# Mutational analysis of a nanobody designed against an Actinomyces DUF6440 protein

The nanobody covered a surface of an Actinomyces DUF6440 domain-containing protein where strands and neighbouring loops presented valines and leucines among charged residues. All structures and binding effects were computed, not measured, and may be mistaken.

Target sequence: MFKRKNKTATNDRFETVSRGRVPGTTIQDVVLRDRQTGVCYLLTSWGYGTGLSPLLDAEGKPVVLDDKPATTR

Starting nanobody: QVQLVESGGGLVQAGGSLRLSCAASGFTLSDNYTRWYRQAPGKEREWVAAISADDDSTYYADSVKGRFTISRDNAKNTVYLQMNSLKPEDTAVYYCNVLKFDSGIGLKAYWGQGTQVTVSA

In silico complex, binder last:
Amino acid sequence: MFKRKNKTATNDRFETVSRGRVPGTTIQDVVLRDRQTGVCYLLTSWGYGTGLSPLLDAEGKPVVLDDKPATTR
Amino acid sequence: QVQLVESGGGLVQAGGSLRLSCAASGFTLSDNYTRWYRQAPGKEREWVAAISADDDSTYYADSVKGRFTISRDNAKNTVYLQMNSLKPEDTAVYYCNVLKFDSGIGLKAYWGQGTQVTVSA
């Protein structure tokens, strides 16, 4: 997957929150956010394999990232 | 080791300008969603601005829109907050925040120590 520099992306529903790699491997982890709902997803890739899952907290609920986050209590 | 260091705060008269810096070490800022928050005395911490990873989309709180600009210099691994037309209401400690995913931890917020901005009438 190559990086785009164009600000008018053809499919801009999702944005990247965090991009990284599992240390000592070629496995890449990308956290995506749905701009409309704030729901986050984990995209993992290695070689030609790719997996996508909702990003879940310890209680098994989807992580939601507000694009106007208020201070938490 | 992830570290964020804010700088550039100070005392400025209303109508003036300041540029805050958030220098990162131990990770690449352009790979991570970066935010500015502020906290005035006796108030809750509030979100100010954000810059997205990769595509450099920027977001602002209504109270600062048109006056503040968030930007990133990837070569210096640094995020900036240019603050123009400052008002006494902008007086606060300003914090840099990064959201970073680590496979062993999950998605975690990392905070700098903050830099004081004081706007006098």

Both chains were numbered sequentially, without an antibody numbering scheme. Each variant was compared with the best design so far, termed the parent sequence. All mutations were in the nanobody.

## Variant 1

The mutations were tyrosine 59 to asparagine (CDR2), leucine 99 to isoleucine and leucine 107 to phenylalanine (both CDR3). Tyr59 had hydrogen-bonded to target Glu15 and Arg35, and both leucines had touched target Val17. Predicted affinity was lower. The complex could not be modelled reliably, leaving the cause unresolved.

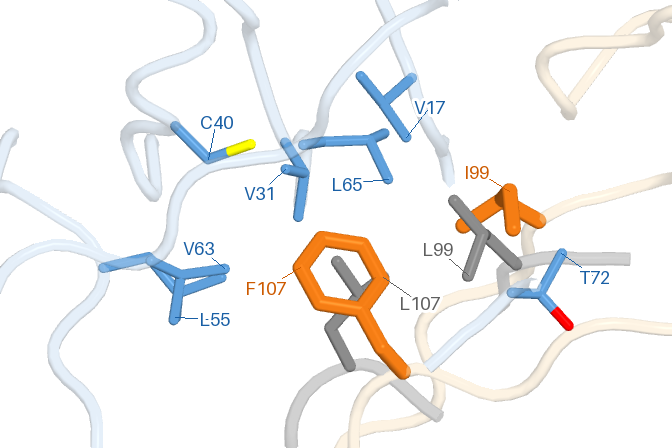
Leucine 107 to phenylalanine and leucine 99 to isoleucine near target Val17, Leu55 and Leu65, with old side chains gray, new ones orange and target residues blue. These views use one predicted model apiece and draw its polar contacts as dashes; the text goes by what most predictions agree on, which may be fewer bonds.

## Variant 2

This variant combined phenylalanine 101 to serine with leucine 107 to glycine. Phe101 had rested against target Asp29, Val31 and Leu42, and Leu107 against target Val17 and Leu55. The pair was predicted to be strongly deleterious. No dependable binding mode emerged, plausibly because so much hydrophobic surface was removed.

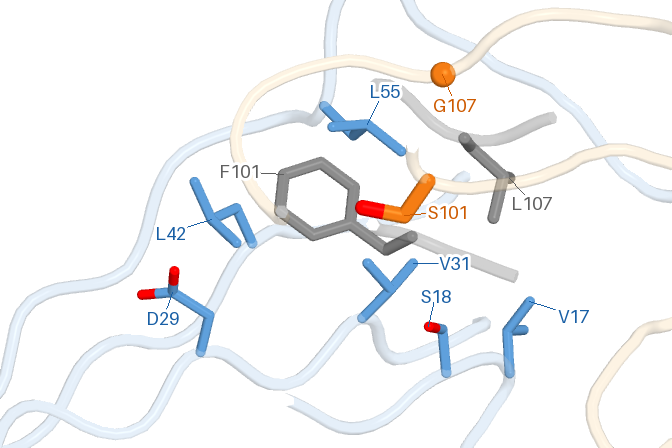
Phenylalanine 101 to serine and leucine 107 to glycine, with target Val17, Val31, Leu42 and Leu55.

## Variant 3

Tyrosine 33 to glutamine (CDR1) accompanied serine 103 to aspartate (CDR3). Tyr33 had met target Val17 through packing and backbone hydrogen bonding, while Ser103 grazed target Val22 and Asp29. Predicted affinity fell. Gln33 hydrogen-bonded to target Glu15, but the nanobody moved, and its Ser52 and Tyr59 lost their bonds to that glutamate. Asp103 found no lasting partner, perhaps repelled by target Asp29.

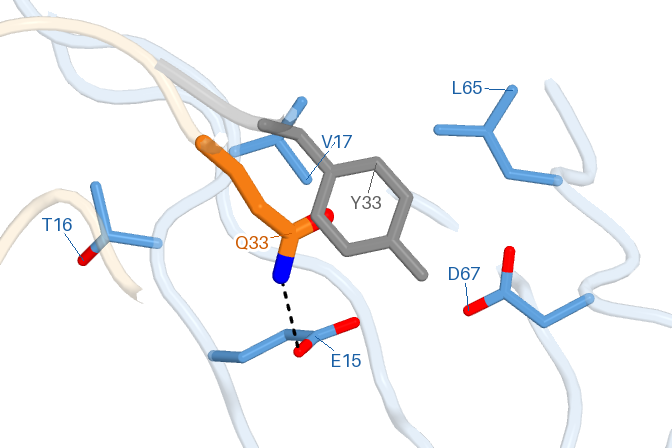
Tyrosine 33 to glutamine beside target Glu15 and Val17.

## Variant 4

Asparagine 32 to glutamine, leucine 99 to methionine and phenylalanine 101 to methionine were introduced together. The original residues had contacted target Ser18, Leu65 and Val31, respectively, among others. The set was predicted to be deleterious. The binding mode was too uncertain to show why.

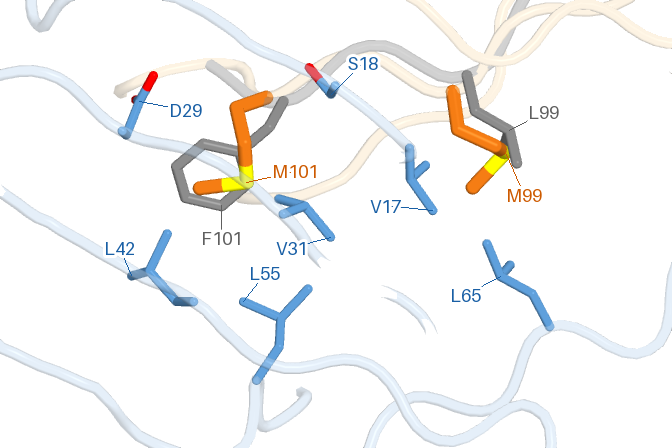
Phenylalanine 101 and leucine 99 to methionine, with target Val17, Val31, Leu42 and Leu65.

## Variant 5

The mutations were asparagine 32 to histidine, phenylalanine 101 to tyrosine and serine 103 to histidine. Asn32 had hydrogen-bonded to target Ser18, Phe101 had covered target Val31 and Leu42, and Ser103 had skimmed target Val22 and Asp29. Predicted affinity was higher, and this became the parent sequence.

His32 preserved the hydrogen bond, while Tyr101 kept the phenylalanine's contacts and also reached target Leu55. His103 lay against target Val22 and hydrogen-bonded to target Asp29. Rings carrying polar groups probably suited this mixed surface, although no mutation was isolated.

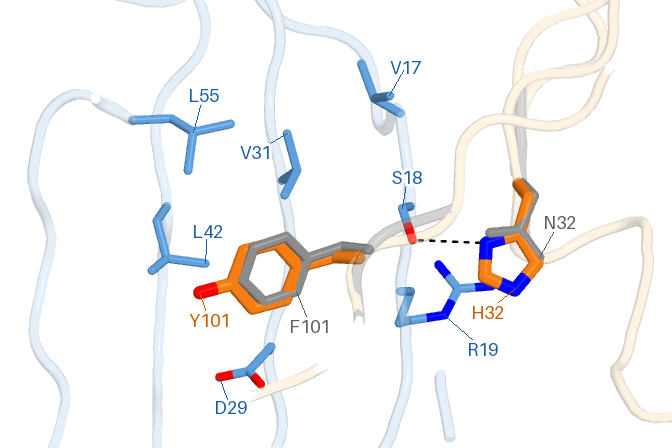
Phenylalanine 101 to tyrosine and asparagine 32 to histidine, with target Ser18, Asp29, Val31 and Leu55.

## Variant 6

Tyrosine 101 to asparagine was paired with leucine 107 to methionine. Both original residues had touched target Val31 and Leu55. The combination was predicted to be deleterious. In a displaced complex, Asn101 lost target Leu42 and Leu55, and Met107 lost target Val17. New contacts from nanobody Ile105 and Gly106 apparently did not compensate.

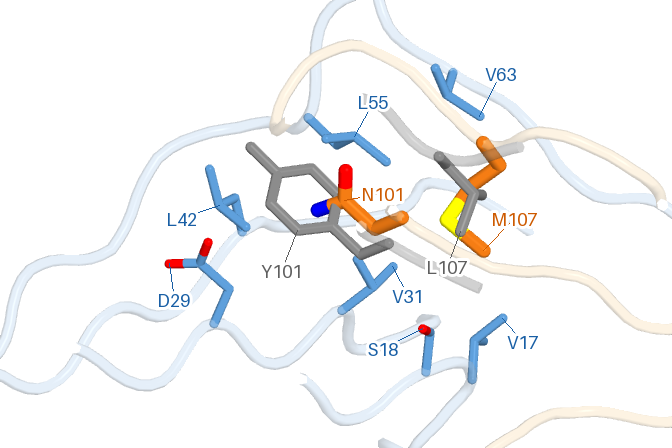
Tyrosine 101 to asparagine and leucine 107 to methionine, with target Val17, Val31, Leu42 and Leu55.

## Variant 7

This variant carried serine 30 to asparagine, tyrosine 33 to isoleucine and aspartate 56 to serine. Ser30 had lacked a stable partner, Tyr33 had engaged target Val17, and Asp56 had brushed target Lys7. Predicted affinity was lower. Ile33 retained the valine contacts, but repositioning broke the salt bridge from nanobody Asp55 to target Arg35, a possible cause.

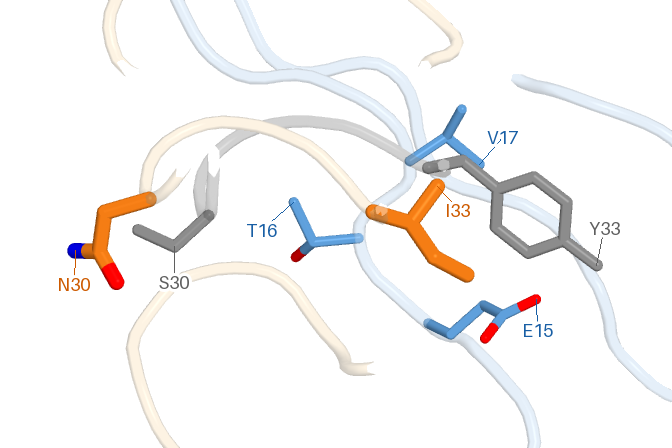
Tyrosine 33 to isoleucine and serine 30 to asparagine, with target Glu15, Thr16 and Val17.

## Variant 8

Tyrosine 101 to asparagine was combined with histidine 103 to valine. Both rings had contacted target Asp29, alongside hydrophobic neighbours. These mutations were predicted to be deleterious. Asn101 took over hydrogen bonding to the aspartate, and Val103 touched target Val22 and Pro23. Losing the tyrosine's packing against target Leu42 and Leu55 may have outweighed both.

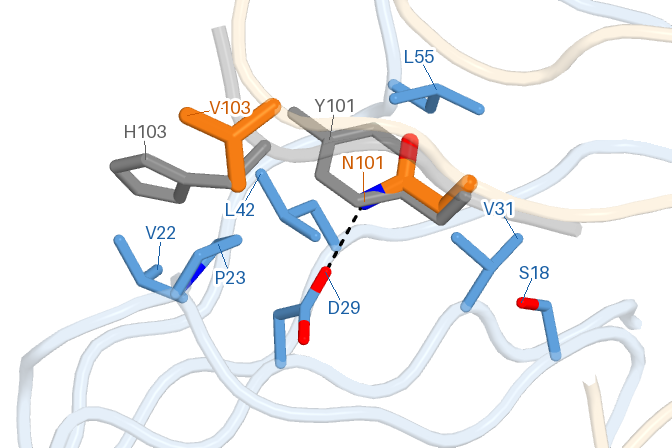
Tyrosine 101 to asparagine and histidine 103 to valine, with target Val22, Pro23, Asp29 and Leu42.

## Variant 9

Leucine 99 to glutamine and histidine 103 to phenylalanine altered residues lying against target Val17 and Leu65, and target Val22 and Asp29, respectively. Predicted affinity declined. Gln99 kept its neighbours but placed a polar amide among them, while Phe103 could not hydrogen-bond to the aspartate. Either could have mattered, as could movement that weakened CDR2 contacts.

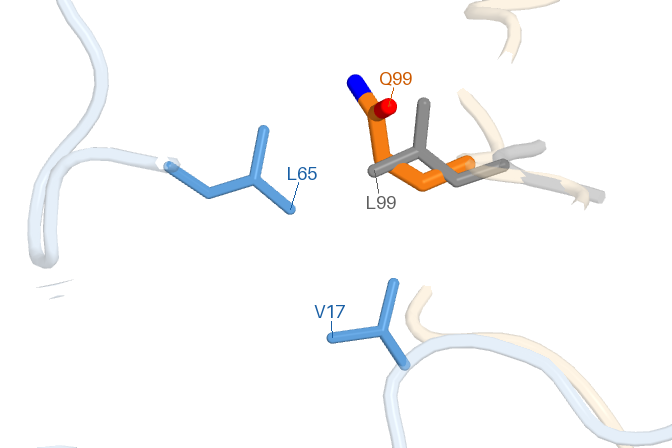
Leucine 99 to glutamine beside target Val17 and Leu65.

## Variant 10

Tyrosine 59 to methionine accompanied leucine 99 to phenylalanine. Tyr59 had linked target Glu15 and Arg35, and Leu99 had touched target Val17 and Leu65. The result was a lower predicted affinity. Phe99 maintained those contacts, but Met59 only grazed the arginine, and nanobody Asp55 lost its salt bridge as the complex rearranged. The missing tyrosine hydroxyl probably contributed.

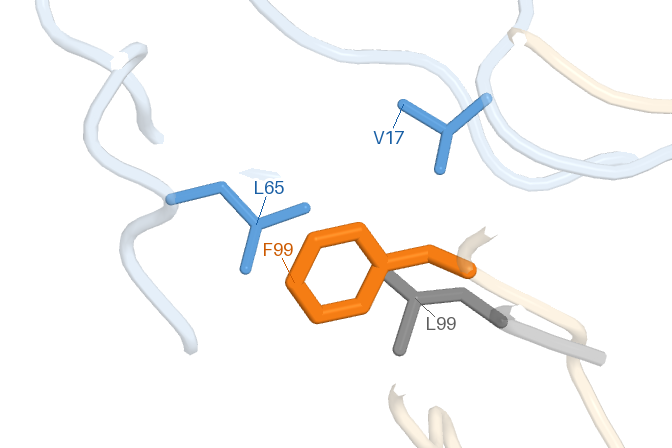
Leucine 99 to phenylalanine beside target Val17 and Leu65.

## Variant 11

The mutations were tyrosine 33 to tryptophan, leucine 99 to serine and tyrosine 101 to serine. Tyr33 and Leu99 had shared target Val17, while Tyr101 had covered target Val31, Leu42 and Leu55. Predicted affinity was much lower. No credible arrangement was obtained, perhaps because the serines left hydrophobic patches uncovered.

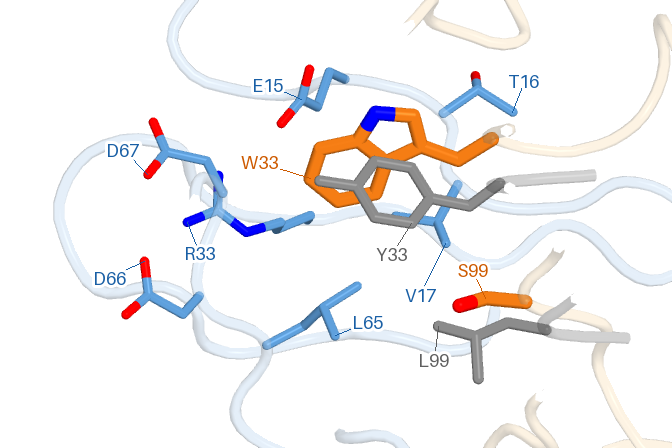
Tyrosine 33 to tryptophan and leucine 99 to serine, with target Glu15, Val17 and Leu65.

## Variant 12

Serine 30 to arginine changed a residue without a persistent partner, and leucine 99 to alanine shortened one touching target Val17 and Leu65. Together they were predicted to be deleterious. Arg30 approached target Arg19, and Ala99 scarcely reached the leucine's partners, suggesting both charge repulsion and poorer packing.

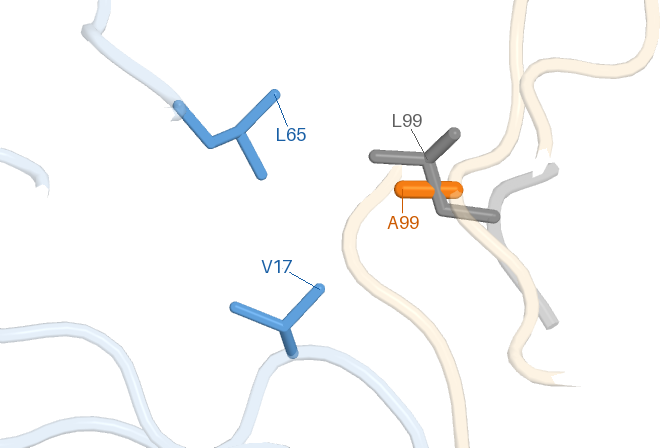
Leucine 99 to alanine beside target Val17 and Leu65.

## Variant 13

Tyrosine 33 to arginine was paired with aspartate 55 to glutamate. Tyr33 had engaged target Val17, and Asp55 had formed a salt bridge with target Arg35. The pair was predicted to be beneficial and was carried into the parent sequence.

The nanobody settled differently, with Glu55 preserving the salt bridge. Its Arg33 kept the valine contacts and formed salt bridges with target Glu15 and Asp67. These attractions may have outweighed the proximity of the target's own Arg33, though the mutations were not tested separately.

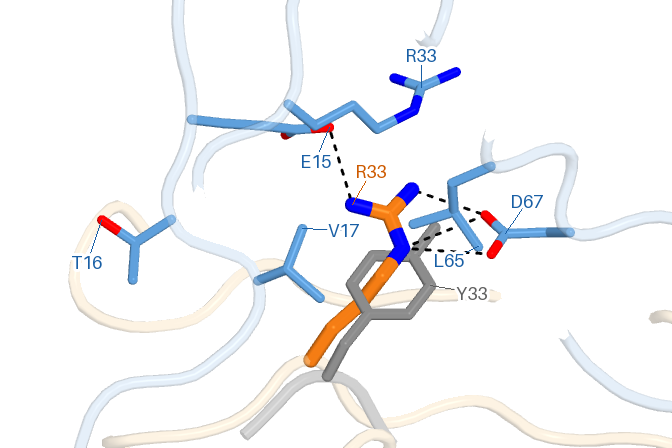
Tyrosine 33 to arginine, with target Glu15, Val17, Arg33 and Asp67.

## Variant 14

This variant combined arginine 33 to glutamate, glutamate 55 to glutamine and leucine 99 to asparagine. The charged residues had supplied salt bridges to target Glu15, Asp67 and Arg35, while Leu99 had touched target Val17 and Leu65. Predicted affinity dropped sharply. Glu33 faced target Glu15, Gln55 disengaged, and Asn99 lost the valine as the nanobody moved. Disrupted charge pairing was a likely contributor.

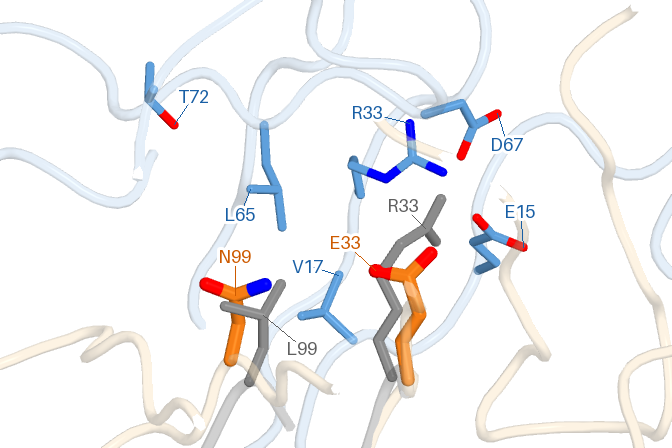
Arginine 33 to glutamate and leucine 99 to asparagine, with target Glu15, Val17, Leu65 and Asp67.

## Variant 15

Histidine 32 to glycine accompanied aspartate 54 to glutamate. His32 had hydrogen-bonded to target Ser18, and Asp54 had paired with target Arg19. The combination was predicted to be neutral, and the parent sequence was retained. Gly32 lost the hydrogen bond, whereas Glu54 reached target Arg4 and Thr16 as well as Arg19, so the effects may have cancelled.

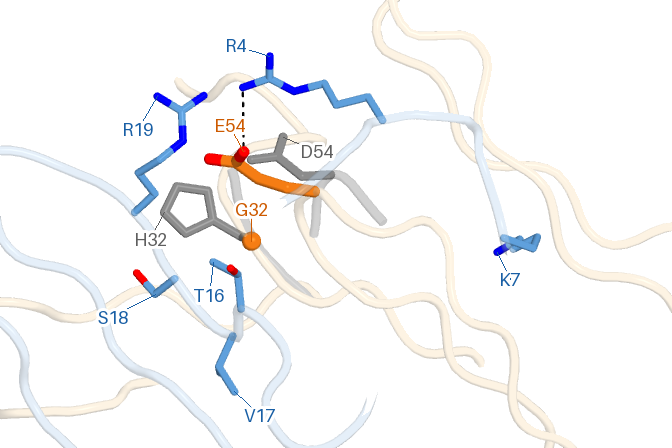
Aspartate 54 to glutamate and histidine 32 to glycine, with target Arg4, Thr16, Ser18 and Arg19.

## Variant 16

The mutations were histidine 32 to serine, at the hydrogen bond to target Ser18, and alanine 109 to valine, at a position without stable contacts. Predicted affinity was lower. Ser32 lost the bond, and Val109 merely brushed target Thr72 and Arg73. Unlike in variant 15, there may have been too little gain to offset the loss.

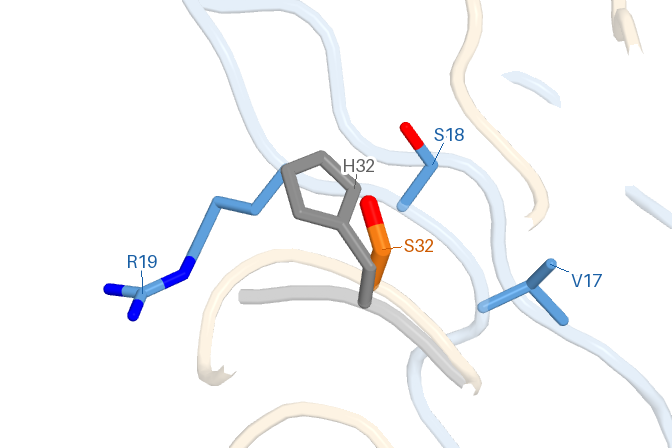
Histidine 32 to serine, with target Val17, Ser18 and Arg19.

## Variant 17

Tyrosine 101 to histidine joined leucine 107 to isoleucine. Tyr101 had contacted target Asp29, Val31 and Leu42, and Leu107 target Val17, Val31 and Leu55. This pairing was predicted to be deleterious. His101 kept its partners and hydrogen-bonded to the aspartate, but Ile107 lost target Val17 and nanobody His103 lost target Val22, suggesting a poorer CDR3 fit.

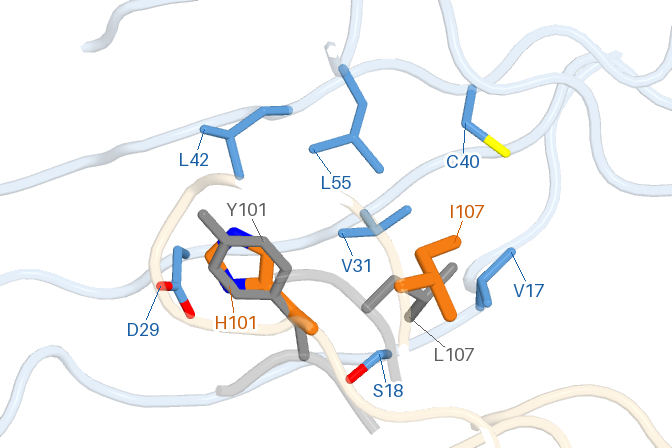
Tyrosine 101 to histidine and leucine 107 to isoleucine, with target Val17, Asp29, Val31 and Leu55.

## Variant 18

Aspartate 54 to glycine was combined with lysine 108 to asparagine. Asp54 had formed a salt bridge with target Arg19, while Lys108 had no consistent partner. Predicted affinity rose, and both mutations entered the parent sequence.

Gly54 gave up the salt bridge, Asn108 grazed target Arg73, and nanobody Tyr101 regained target Leu55. These contacts did not clearly explain the improvement. Glycine may have relaxed the CDR2 turn, or removing the lysine may have eased repulsion from the target arginine.

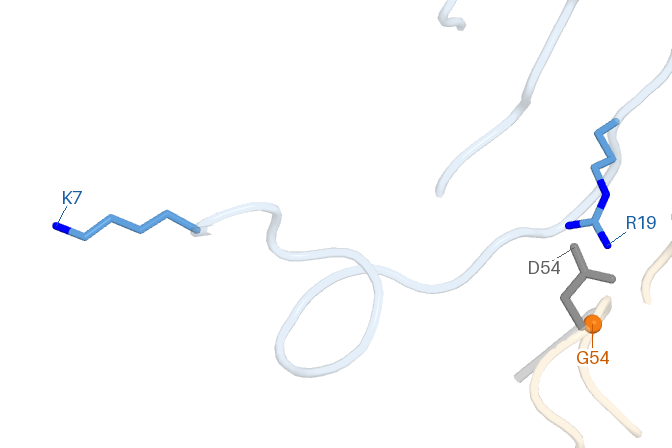
Aspartate 54 to glycine, with target Lys7 and Arg19.

## Variant 19

The mutations were aspartate 31 to histidine, tyrosine 59 to serine and tyrosine 101 to asparagine. Asp31 had paired with target Arg19, Tyr59 had bonded to target Glu15 and Arg35, and Tyr101 had covered target Val31, Leu42 and Leu55. The set was predicted to be strongly deleterious. His31 lost the salt bridge, Ser59 disengaged and Asn101 lost both leucines, probably weakening all three CDRs at once.

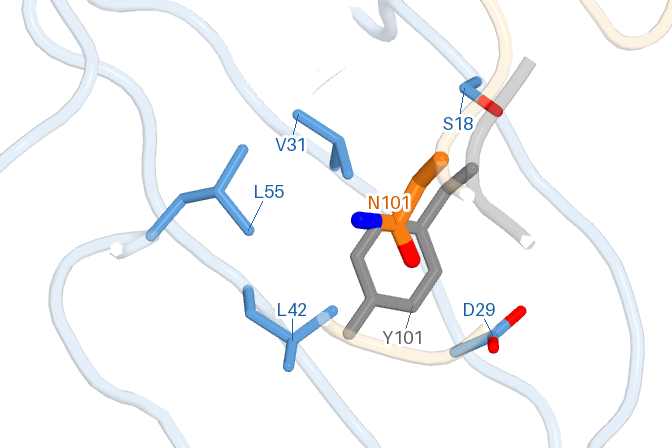
Tyrosine 101 to asparagine, with target Asp29, Val31, Leu42 and Leu55.

## Final design and target preferences

The best design was variant 18, which accumulated His32, Arg33, Gly54, Glu55, Tyr101, His103 and Asn108. Its predicted affinity was far higher than that of the starting nanobody, and its interface was modelled with moderate confidence.

Final nanobody: QVQLVESGGGLVQAGGSLRLSCAASGFTLSDHRTRWYRQAPGKEREWVAAISAGEDSTYYADSVKGRFTISRDNAKNTVYLQMNSLKPEDTAVYYCNVLKYDHGIGLNAYWGQGTQVTVSA

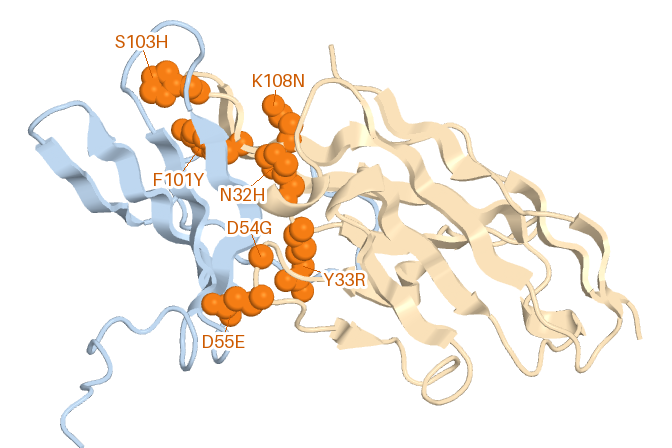
The final complex, with the target pale blue, the nanobody pale orange and side chains differing from the start as orange spheres.

Because mutations were always grouped, preferences at individual positions remained inferences. The predictions favored backbone hydrogen bonds from nanobody positions 31, 33, 53 and 101 along target Thr16 to Arg19. In CDR3 they favored leucines at 99 and 107 and a large aromatic ring at 101, covering target Val17, Val31, Leu42, Leu55 and Leu65. Histidines at 32 and 103 supplied hydrogen bonds to target Ser18 and Asp29.

Around this core, the predictions favored complementary charges: arginine at 33 for target Glu15 and Asp67, and acids at 31 and 55 for target Arg19 and Arg35. Tyrosine at 59 linked target Glu15 and Arg35, whereas the salt bridge at 54 appeared dispensable. They disfavored variants that put small or polar side chains on the hydrophobic patches, reshaped either CDR3 leucine, replaced Tyr59, or placed arginine at 30 or glutamate at 33 near like charges.